Mutations in an antibody Fv modelled against a Moraxella CDI immunity protein domain-containing protein

Target sequence: MNTIFNNIDVLDKFSTAKLFFNLVYQDNYFLTVIDYLIDRHGFVSDDIGCVFPDPDSYYEEDHFDGVRFFIGGQELTVSDDEFKNLLYEACEKYNKIHPNYNFFGTEPD

Starting Fv, numbered sequentially along each chain: VH: QVQLLESGGKLVKPGGSLRLSCAASGFSFSYRNMIWIRQAPGKGLEWISYISINGNRKIYADSLMGRFTISRDNAKNSLYLQMNSLRTEDTAVYYCARLSQPKEEHILGANYIDHWGQGTLVTVSS VL: DIVMTQSPLSLPVTPGEPASISCRSSQSLVDILGLNLLEWYLQKPGQSPQLLIYLASERFSGVPDRFSGSGSGTDFTLKISRVEAEDAGVYYCMQSLRRRFTFGGGTKVEIK

Here is the predicted structure of the unmutated complex.
């Protein structure tokens, strides 16, 4: 079993986001993706991604509030607070499987 | 029109301090990670510092550790560089610069510089 | 830190002739997704640098198609198919694999 969120309920409001983290974990992208998302830098690979708003974009679909996860045609936009909680939870679950990793303090000041 | 305007560069004696500012306009400053880069007269480009959108991650070139502090004020659309214990080798034009942001329709994984400021000259001399 | 080495240091070019600039990195610039995280910048005389190429081969918006980038891993090339007078300046490669960005030493292109 190569997942960090186990037994995702089909009715879970955050199912798309949790599945996104499972997919990047399974593909060995997890550490790279977390490093991007901590700085609110988006990540897109094929038809999966996590992206942030761009109010300067020509395209109106980039003018959203919060943070958007997508997997193919499935989309979920969460609030900034919900995103922060999901990111923290994903990192905690990763640490349960791997030695303690300091996701938020690895760079010099 | 995207614009980054550095200011505060001047002549300073060794051991002195100086604060540079970068005023951003024409884009949503609070949605972009930012950096400082310098160029000594007649020399190449040297990255010196990075700051994330929310200010929680700050990174410095090893040669500058402890002497410079990057900060930003998203409400004022401004980026700052506090420079302490200045040395003659810090003489350079200092640029602020904006990093790219991936979008859903455009596959981008890279964190590259898509816009540079005009630069401000810092001279450190006795 | 990733060391970036450019050659030549100076490149005098006759207008209308091609130019080629080499950039080599001390380690592979391929990220976990297979992207080559290398950029090319041009600093024209008296100006700040401007982006030409990102992801080793992608032209930035508004950059003429006479500019092309190629290469992978540790060995990269910027080509100008027919140099024009406005192409004079110093060209820099940069790695963006790490947020601790590092630049090549620059290649000064001069119009003869």
């Amino acid at each position: 079993m190569n997942t960090i969120f186990n037994n995702i309920d089909v009715l879970d409001k955050f199912s798309t986001a949790k599945l996104f983290f499972n997919l990047v974990y399974q593909d060995n992208y997890f550490l790279t993706v977390i490093d991007y998302l901590i700085d609110r830098h988006g990540f897109v690979s094929d038809d999966i991604g996590c992206v942030f708003p761009d109010p300067d974009s020509y395209y109106e679909e980039d003018h959203f509030d919060g943070v958007r996860f997508f997997i193919g045609g499935q989309e979920l936009t969460v609030s900034d607070d919900e995103f922060k909680n999901l990111l923290y939870e994903a990192c905690e679950k990763y640490n349960k499987i791997h030695p303690n990793y300091n996701f938020f303090g690895t760079e010099p000041d | 029109q995207v614009q980054l305007l550095e200011s505060g560069g001047k002549l300073v004696k060794p051991g002195g301090s100086l604060r540079l500012s970068c005023a951003a306009s024409g884009f949503s400053f609070s949605y972009r990670n930012m950096i400082w880069i310098r160029q000594a007269p007649g020399k190449g480009l040297e990255w010196i510092s990075y700051i994330s959108i929310n200010g929680n991650r700050k990174i410095y070139a090893d040669s500058l550790m402890g002497r410079f502090t990057i900060s930003r004020d998203n409400a004022k659309n401004s980026l700052y560089l506090q420079m302490n214990s200045l040395r003659t080798e810090d003489t350079a034009v200092y640029y602020c610069a904006r990093l790219s942001q991936p979008k859903e329709e455009h596959i981008l994984g890279a964190n590259y510089i898509d816009h540079w400021g005009q630069g401000t000259l810092v001279t450190v001399s006795s | 830190d990733i060391v970036m080495t450019q050659s030549p240091l100076s490149l005098p070019v006759t207008p209308g002739e091609p130019a080629s600039i080499s950039c080599r990195s001390s380690q592979s610039l391929v990220d976990i997704l297979g992207l080559n995280l290398l950029e090319w910048y041009l600093q024209k005389p008296g100006q700040s640098p401007q982006l030409l190429i990102y992801l080793a081969s992608e032209r930035f918006s508004g950059v003429p198609d006479r500019f092309s980038g190629s290469g992978s891993g540790t060995d990269f090339t910027l080509k100008i198919s027919r140099v024009e007078a406005e192409d004079a300046g110093v060209y820099y490669c940069m790695q963006s694999l790490r947020r601790r960005f590092t630049f090549g030493g620059g290649t000064k292109v001069e119009i003869k």

All structures and binding effects described here were computed, not measured.

The first round introduced heavy Y50R and K103D into the starting design, the initial template. Tyr50 had packed against and hydrogen-bonded to target Asp39, and Lys103 had formed a salt bridge with target Asp54. Predicted binding with this pair worsened sharply. No reliable complex emerged. Placing a carboxylate beside Asp54 plausibly turned attraction into repulsion, although losing the tyrosine may also have mattered.

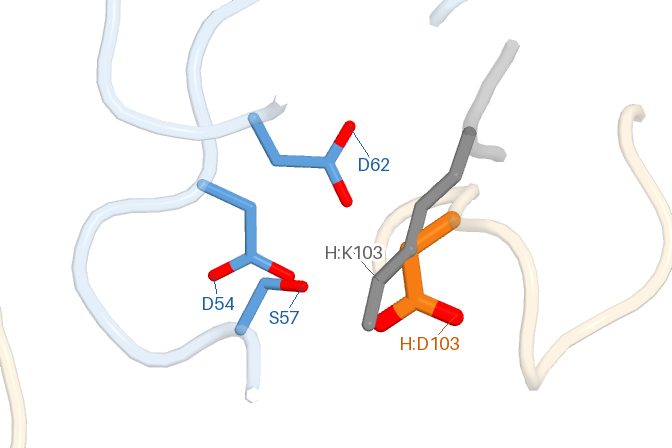
Heavy K103D with target Asp54, Ser57 and Asp62, showing the old side chain in gray, the new one in orange and target residues in blue. Throughout, dashed lines are the polar contacts of just the one model drawn; a bond that most other predictions lack is treated as absent in the text.

Heavy Y31P replaced a CDR-H1 tyrosine that lay against target Pro53 and Pro55. This variant's computed binding was far weaker than the template's. Its position on the target was uncertain. Aromatic rings stack well on prolines, and the mutation probably sacrificed that packing while also constraining the loop backbone.

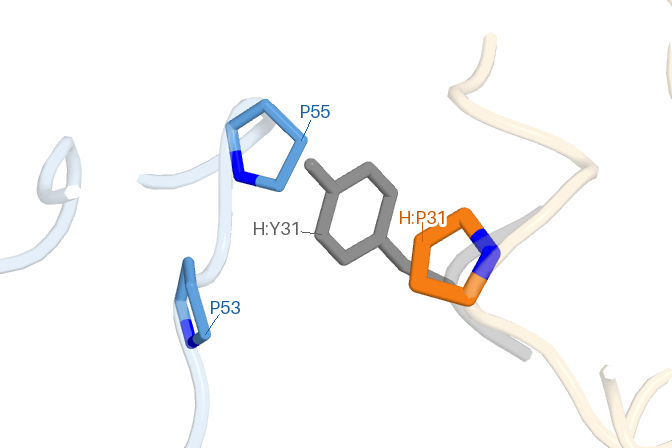
Heavy Y31P with target Pro53 and Pro55.

The next round combined heavy Y50V, E104Y and E105P. Tyr50 had engaged target Asp39, Glu104 had rested on target Phe70 near Glu75, and Glu105 had sat close to target Glu61. Compared with the template, the combination was predicted to reduce affinity greatly. The Fv could not be placed with confidence. Any relief of charge repulsion may have been outweighed by losing the tyrosine's hydrogen bond or distorting CDR-H3 with proline.

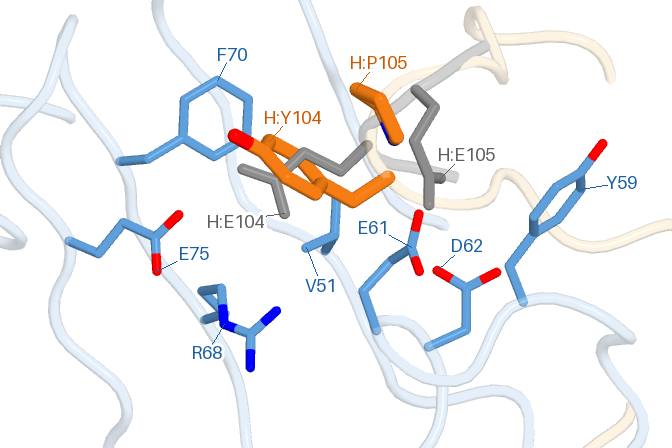
Heavy E104Y and E105P with target residues including Glu61, Arg68, Phe70 and Glu75.

Heavy S52V and P102I altered a serine touching target Asp39 and a proline lying against target His41 and Gly42. The variant was expected to bind much less strongly. No dependable model of the complex resulted. Valine may have been a poor neighbour for the carboxylate, or CDR-H3 may have needed proline to hold its shape.

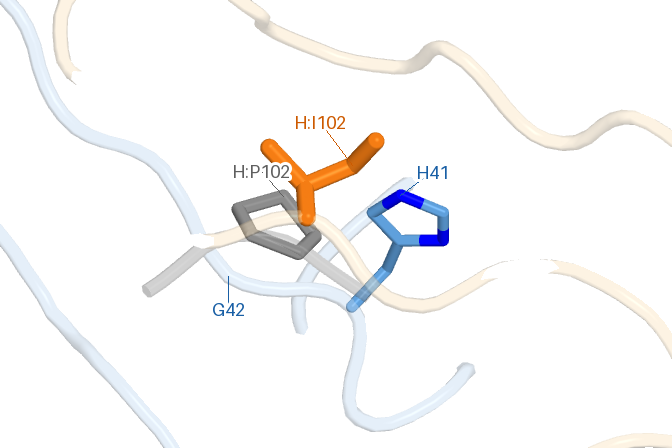
Heavy P102I with target His41 and Gly42.

In CDR-L1, light I32V and L33I changed an isoleucine contacting target Tyr29 and Thr32 and a leucine contacting target Tyr29 and Phe43. Modelled binding after these mutations improved, and the variant became the template. Both new residues kept the same partners, suggesting a subtly better fit of aliphatic side chains to this largely aromatic patch.

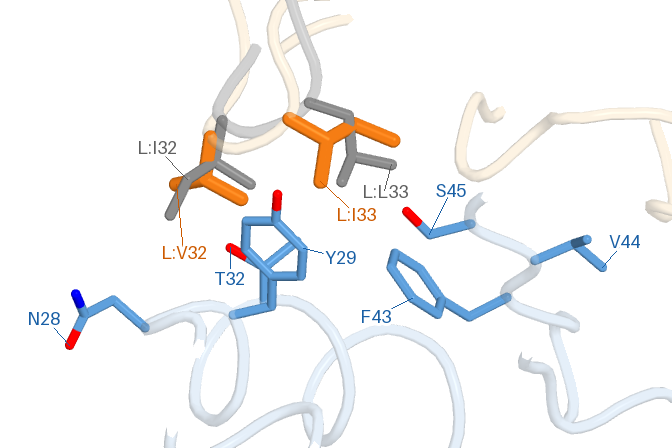
Light L33I and I32V with target residues including Tyr29, Thr32 and Phe43.

Heavy N33R, G109S and A110G followed. Asn33 had hydrogen-bonded to the backbone of target Asp39, while the backbones of Gly109 and Ala110 had bonded to target Tyr36 and His41, respectively. Predicted binding with the three improved, and all were carried forward. Arg33 packed against and hydrogen-bonded to target His41, Ser109 bonded to the backbone of target Val44, and Gly110 kept the His41 bond. CDR-H2 also gained hydrogen bonds to target Asp109. Arginine's reach and charge may have suited this acidic surface, but no single mutation could be credited.

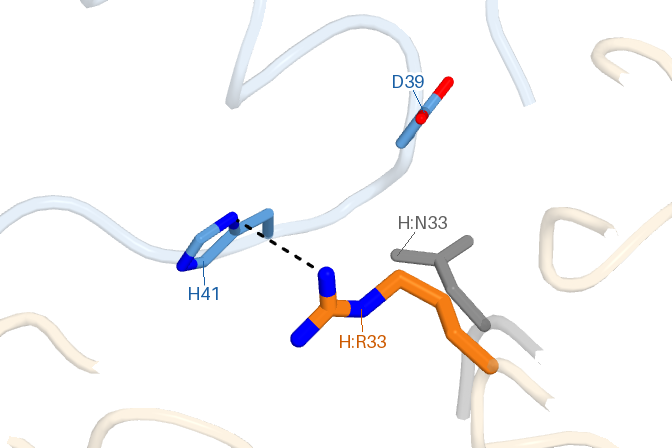
Heavy N33R with target Asp39 and His41.

Heavy Y31F and S52Y modified the ring on target Pro53 and Pro55 and the serine that touched target Asp39 and bonded to Asp109. This variant's computed binding was weaker than the template's. Phe31 retained both prolines and Tyr52 lay against target Ile38 and Asp39, but the CDR-H2 bonds to Asp109 disappeared. The bulkier residue at 52 may have shifted the loop, though a role for the Tyr31 hydroxyl was not excluded.

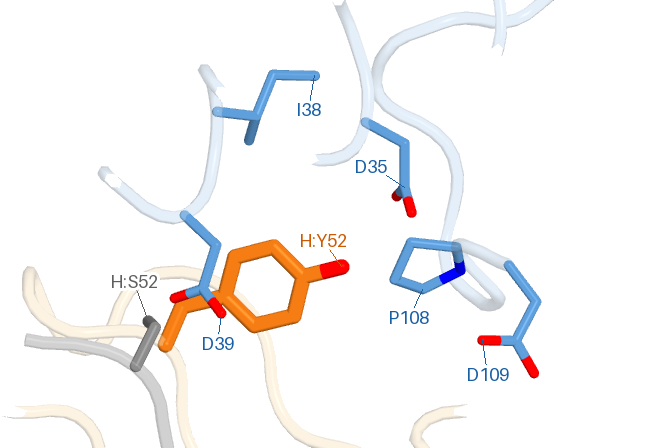
Heavy S52Y with target residues including Ile38, Asp39 and Asp109.

Light I33L restored the original leucine where isoleucine now contacted target Tyr29, Phe43 and Ser45. Compared with the template, it was predicted to reduce affinity substantially. Leucine touched the same three residues, while the distant CDR-H2 bonds to target Asp109 were lost. Local contacts did not explain so large an effect, but the β-branched shape of isoleucine may have seated the Fv better.

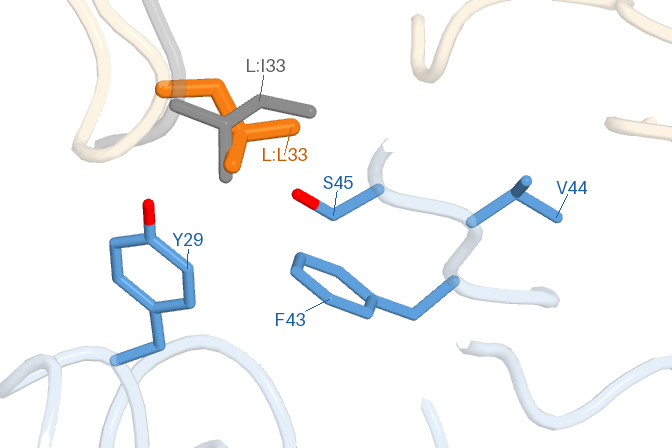
Light I33L with target Tyr29, Phe43, Val44 and Ser45.

Heavy N56S was paired with light L37F. Asn56 had packed against target Glu107 and hydrogen-bonded to Asp109 and the Pro108 backbone, whereas Leu37 had only grazed target Tyr36. The variant was predicted to bind less strongly. Ser56 made no persistent contact, neighbouring bonds to Asp109 vanished, and Phe37 remained peripheral. Serine was perhaps too short to reach the target's C-terminal tail.

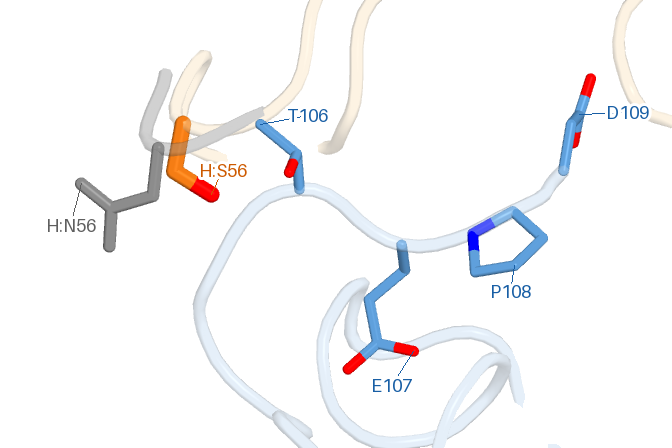
Heavy N56S with target Thr106, Glu107, Pro108 and Asp109.

Another round joined heavy I53P and H106K with light I33L. The Ile53 backbone had bonded to target Asp109, His106 had rested on target Tyr59, and Ile33 had contacted target Tyr29, Phe43 and Ser45. Modelled binding after these mutations deteriorated severely. Pro53, which has no amide hydrogen to donate, lay against target Asp39 instead, Lys106 had no stable partner, and Leu33 lost Tyr29. Since I33L was already costly alone, the share of the other two was unclear.

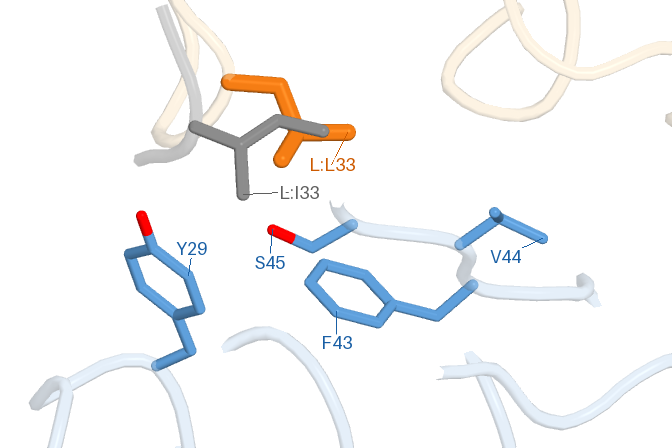
Light I33L with target Tyr29, Phe43, Val44 and Ser45.

Heavy N111Y enlarged a CDR-H3 residue that sat against target His41. Predicted binding with it worsened markedly. Tyr111 still touched His41, but CDR-H2 lost bonds to target Asp109 and heavy Glu104 came near the like-charged target Asp62. The ring may have been too large for this site and displaced the surrounding loops.

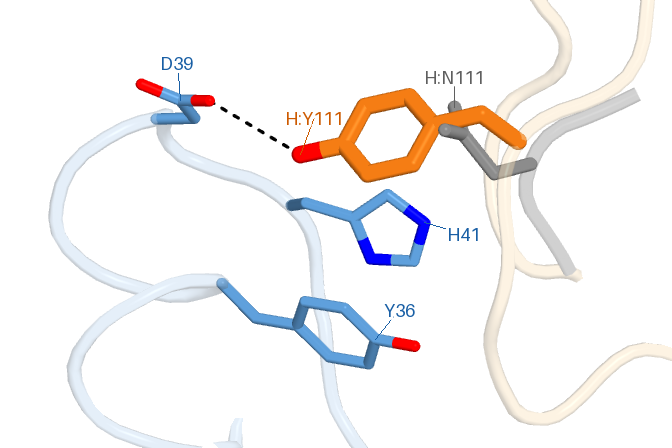
Heavy N111Y with target Tyr36, Asp39 and His41.

Heavy H106K was then made alone, replacing the histidine on target Tyr59. Its computed binding was far weaker than the template's. Lysine again found no lasting contact, and heavy Asn54 lost its backbone bond to target Asp109. Ring-to-ring packing apparently mattered more here than added positive charge, despite the target's acidity.

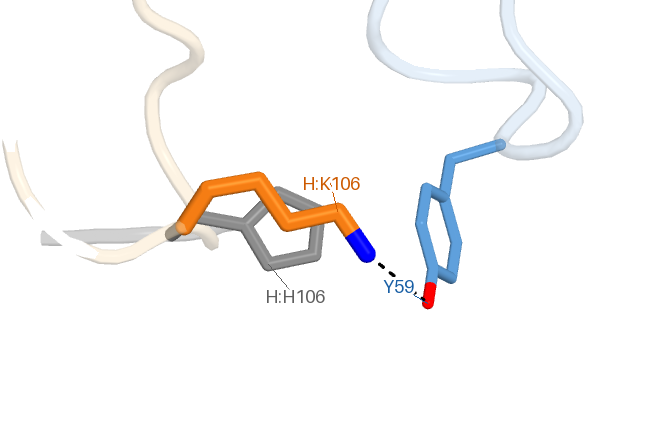
Heavy H106K with target Tyr59.

Heavy Y31V and R33L exchanged the tyrosine on target Pro53 and Pro55 and the arginine bonded to target His41. Compared with the template, the pair was predicted to reduce affinity. Val31 scarcely reached the prolines, and Leu33 touched His41 without a hydrogen bond. Either loss could have contributed, as could reduced packing by heavy Asn56 and Arg57.

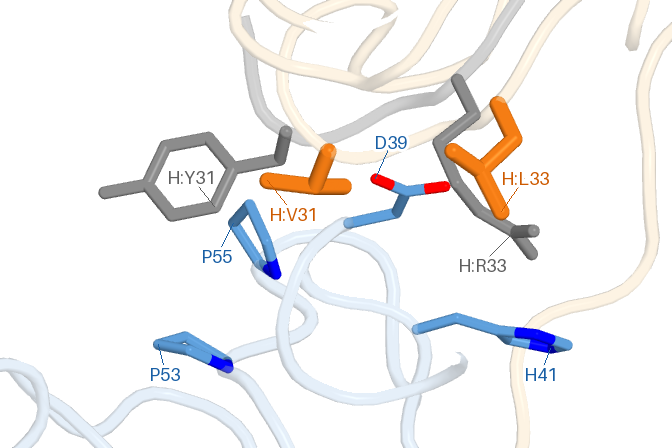
Heavy R33L and Y31V with target Asp39, His41, Pro53 and Pro55.

Heavy G110P replaced the glycine whose backbone bonded to target His41. The variant was expected to bind about as strongly as the template, which was retained. Pro110 only brushed His41, so the backbone bond appeared dispensable, or its loss was offset by a stiffer loop.

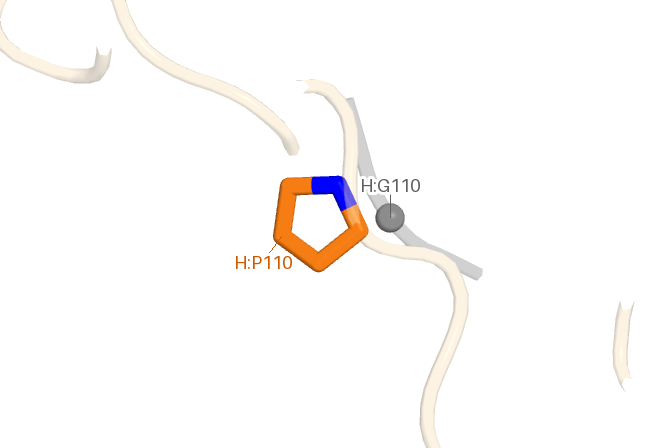
Heavy G110P, with no target residue near enough to be drawn.

Light V32Q and I33L changed the valine on target Tyr29 and Thr32 and the isoleucine on target Tyr29, Phe43 and Ser45. Modelled binding after these mutations deteriorated greatly. Gln32 kept Tyr29 and hydrogen-bonded to Thr32, but Leu33 lost Ser45, and heavy Asn56 lost contacts with the target's tail. The new bond evidently did not compensate for I33L, and glutamine's own effect remained unresolved.

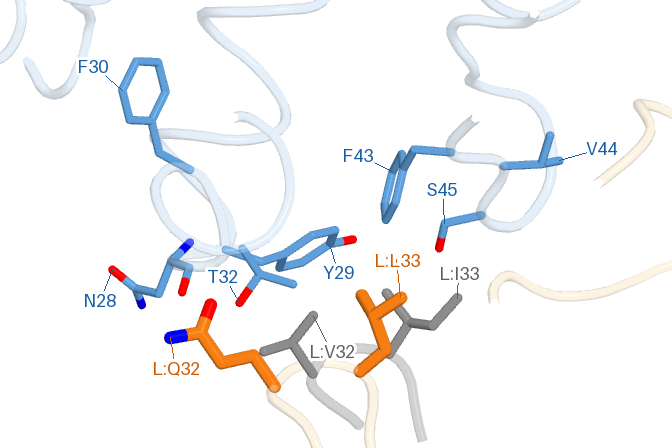
Light I33L and V32Q with target residues including Tyr29, Thr32, Phe43 and Ser45.

Heavy S52N, N54R and G110Y were made together. Ser52 had touched target Asp39, both Ser52 and Asn54 had bonded to target Asp109, and Gly110 had bonded to target His41. Predicted binding with this set worsened drastically. No credible binding geometry was found. All three side chains grew, so crowding was a plausible cause, though it could not be localized.

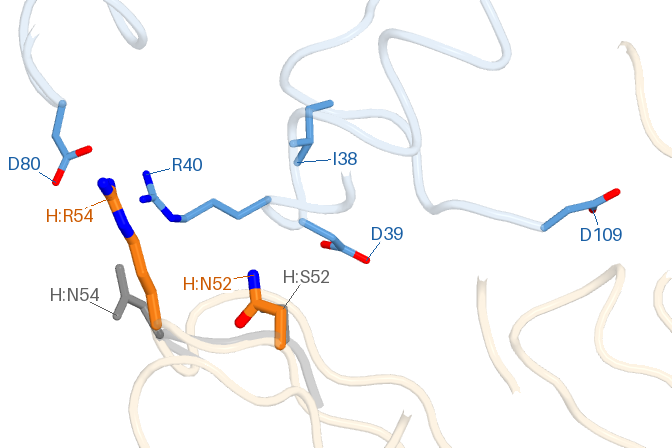
Heavy S52N and N54R with target residues including Asp39, Arg40 and Asp109.

Heavy F27L altered a CDR-H1 residue that only skimmed target Asp56. This variant's computed binding was stronger than the template's, and it was adopted. Leu27 was equally peripheral, but heavy Arg32 and Arg98 formed salt bridges with target Asp54 and Asp56, respectively, and heavy Asn56 bonded to the backbone of target Ile38. The smaller residue may have let CDR-H1 settle against the acidic loop. The bonds from heavy residues 52 to 54 to target Asp109 were lost, suggesting that they were not essential and might not explain the earlier setbacks.

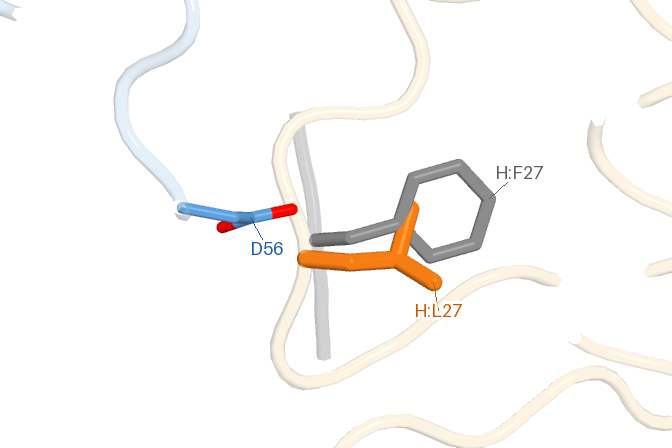
Heavy F27L with target Asp56.

This variant was the best overall, with a confidently modelled interface and far better predicted binding than the starting design. It carried heavy F27L, N33R, G109S and A110G and light I32V and L33I.

Final sequence: VH: QVQLLESGGKLVKPGGSLRLSCAASGLSFSYRRMIWIRQAPGKGLEWISYISINGNRKIYADSLMGRFTISRDNAKNSLYLQMNSLRTEDTAVYYCARLSQPKEEHILSGNYIDHWGQGTLVTVSS VL: DIVMTQSPLSLPVTPGEPASISCRSSQSLVDVIGLNLLEWYLQKPGQSPQLLIYLASERFSGVPDRFSGSGSGTDFTLKISRVEAEDAGVYYCMQSLRRRFTFGGGTKVEIK

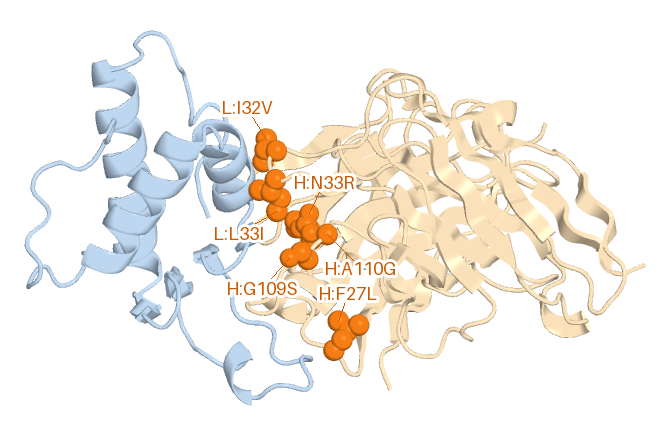
The final complex, with the target in pale blue, the Fv in pale orange and side chains differing from the start as orange spheres.

Overall, the predictions favored positive and hydrogen-bonding side chains at two acidic sites. Target Asp35 and Asp39 paired with heavy Arg57 and light Arg99, with heavy Tyr50 also bonding to Asp39, while target Asp54 and Asp56 paired with heavy Arg32, Lys103 and Arg98. Target Arg40 to Gly42 were held by heavy Arg33, Gln101, Pro102 and a compact Asn111. Elsewhere, shape seemed to dominate, favoring an aromatic ring at heavy 31 on target Pro53 and Pro55, histidine at heavy 106 by target Tyr59, and β-branched aliphatics at light 32 and 33 on the target patch around Tyr29 and Phe43. Leucine was preferred to phenylalanine at heavy 27, probably for indirect reasons.

The clearest changes to avoid, each predicted to be costly alone, were heavy Y31P, H106K and N111Y and light I33L. Replacing heavy Tyr50, enlarging heavy Ser52, shortening heavy Asn56 and reversing the charge of heavy Lys103 were also disfavored, although only in combination with other mutations.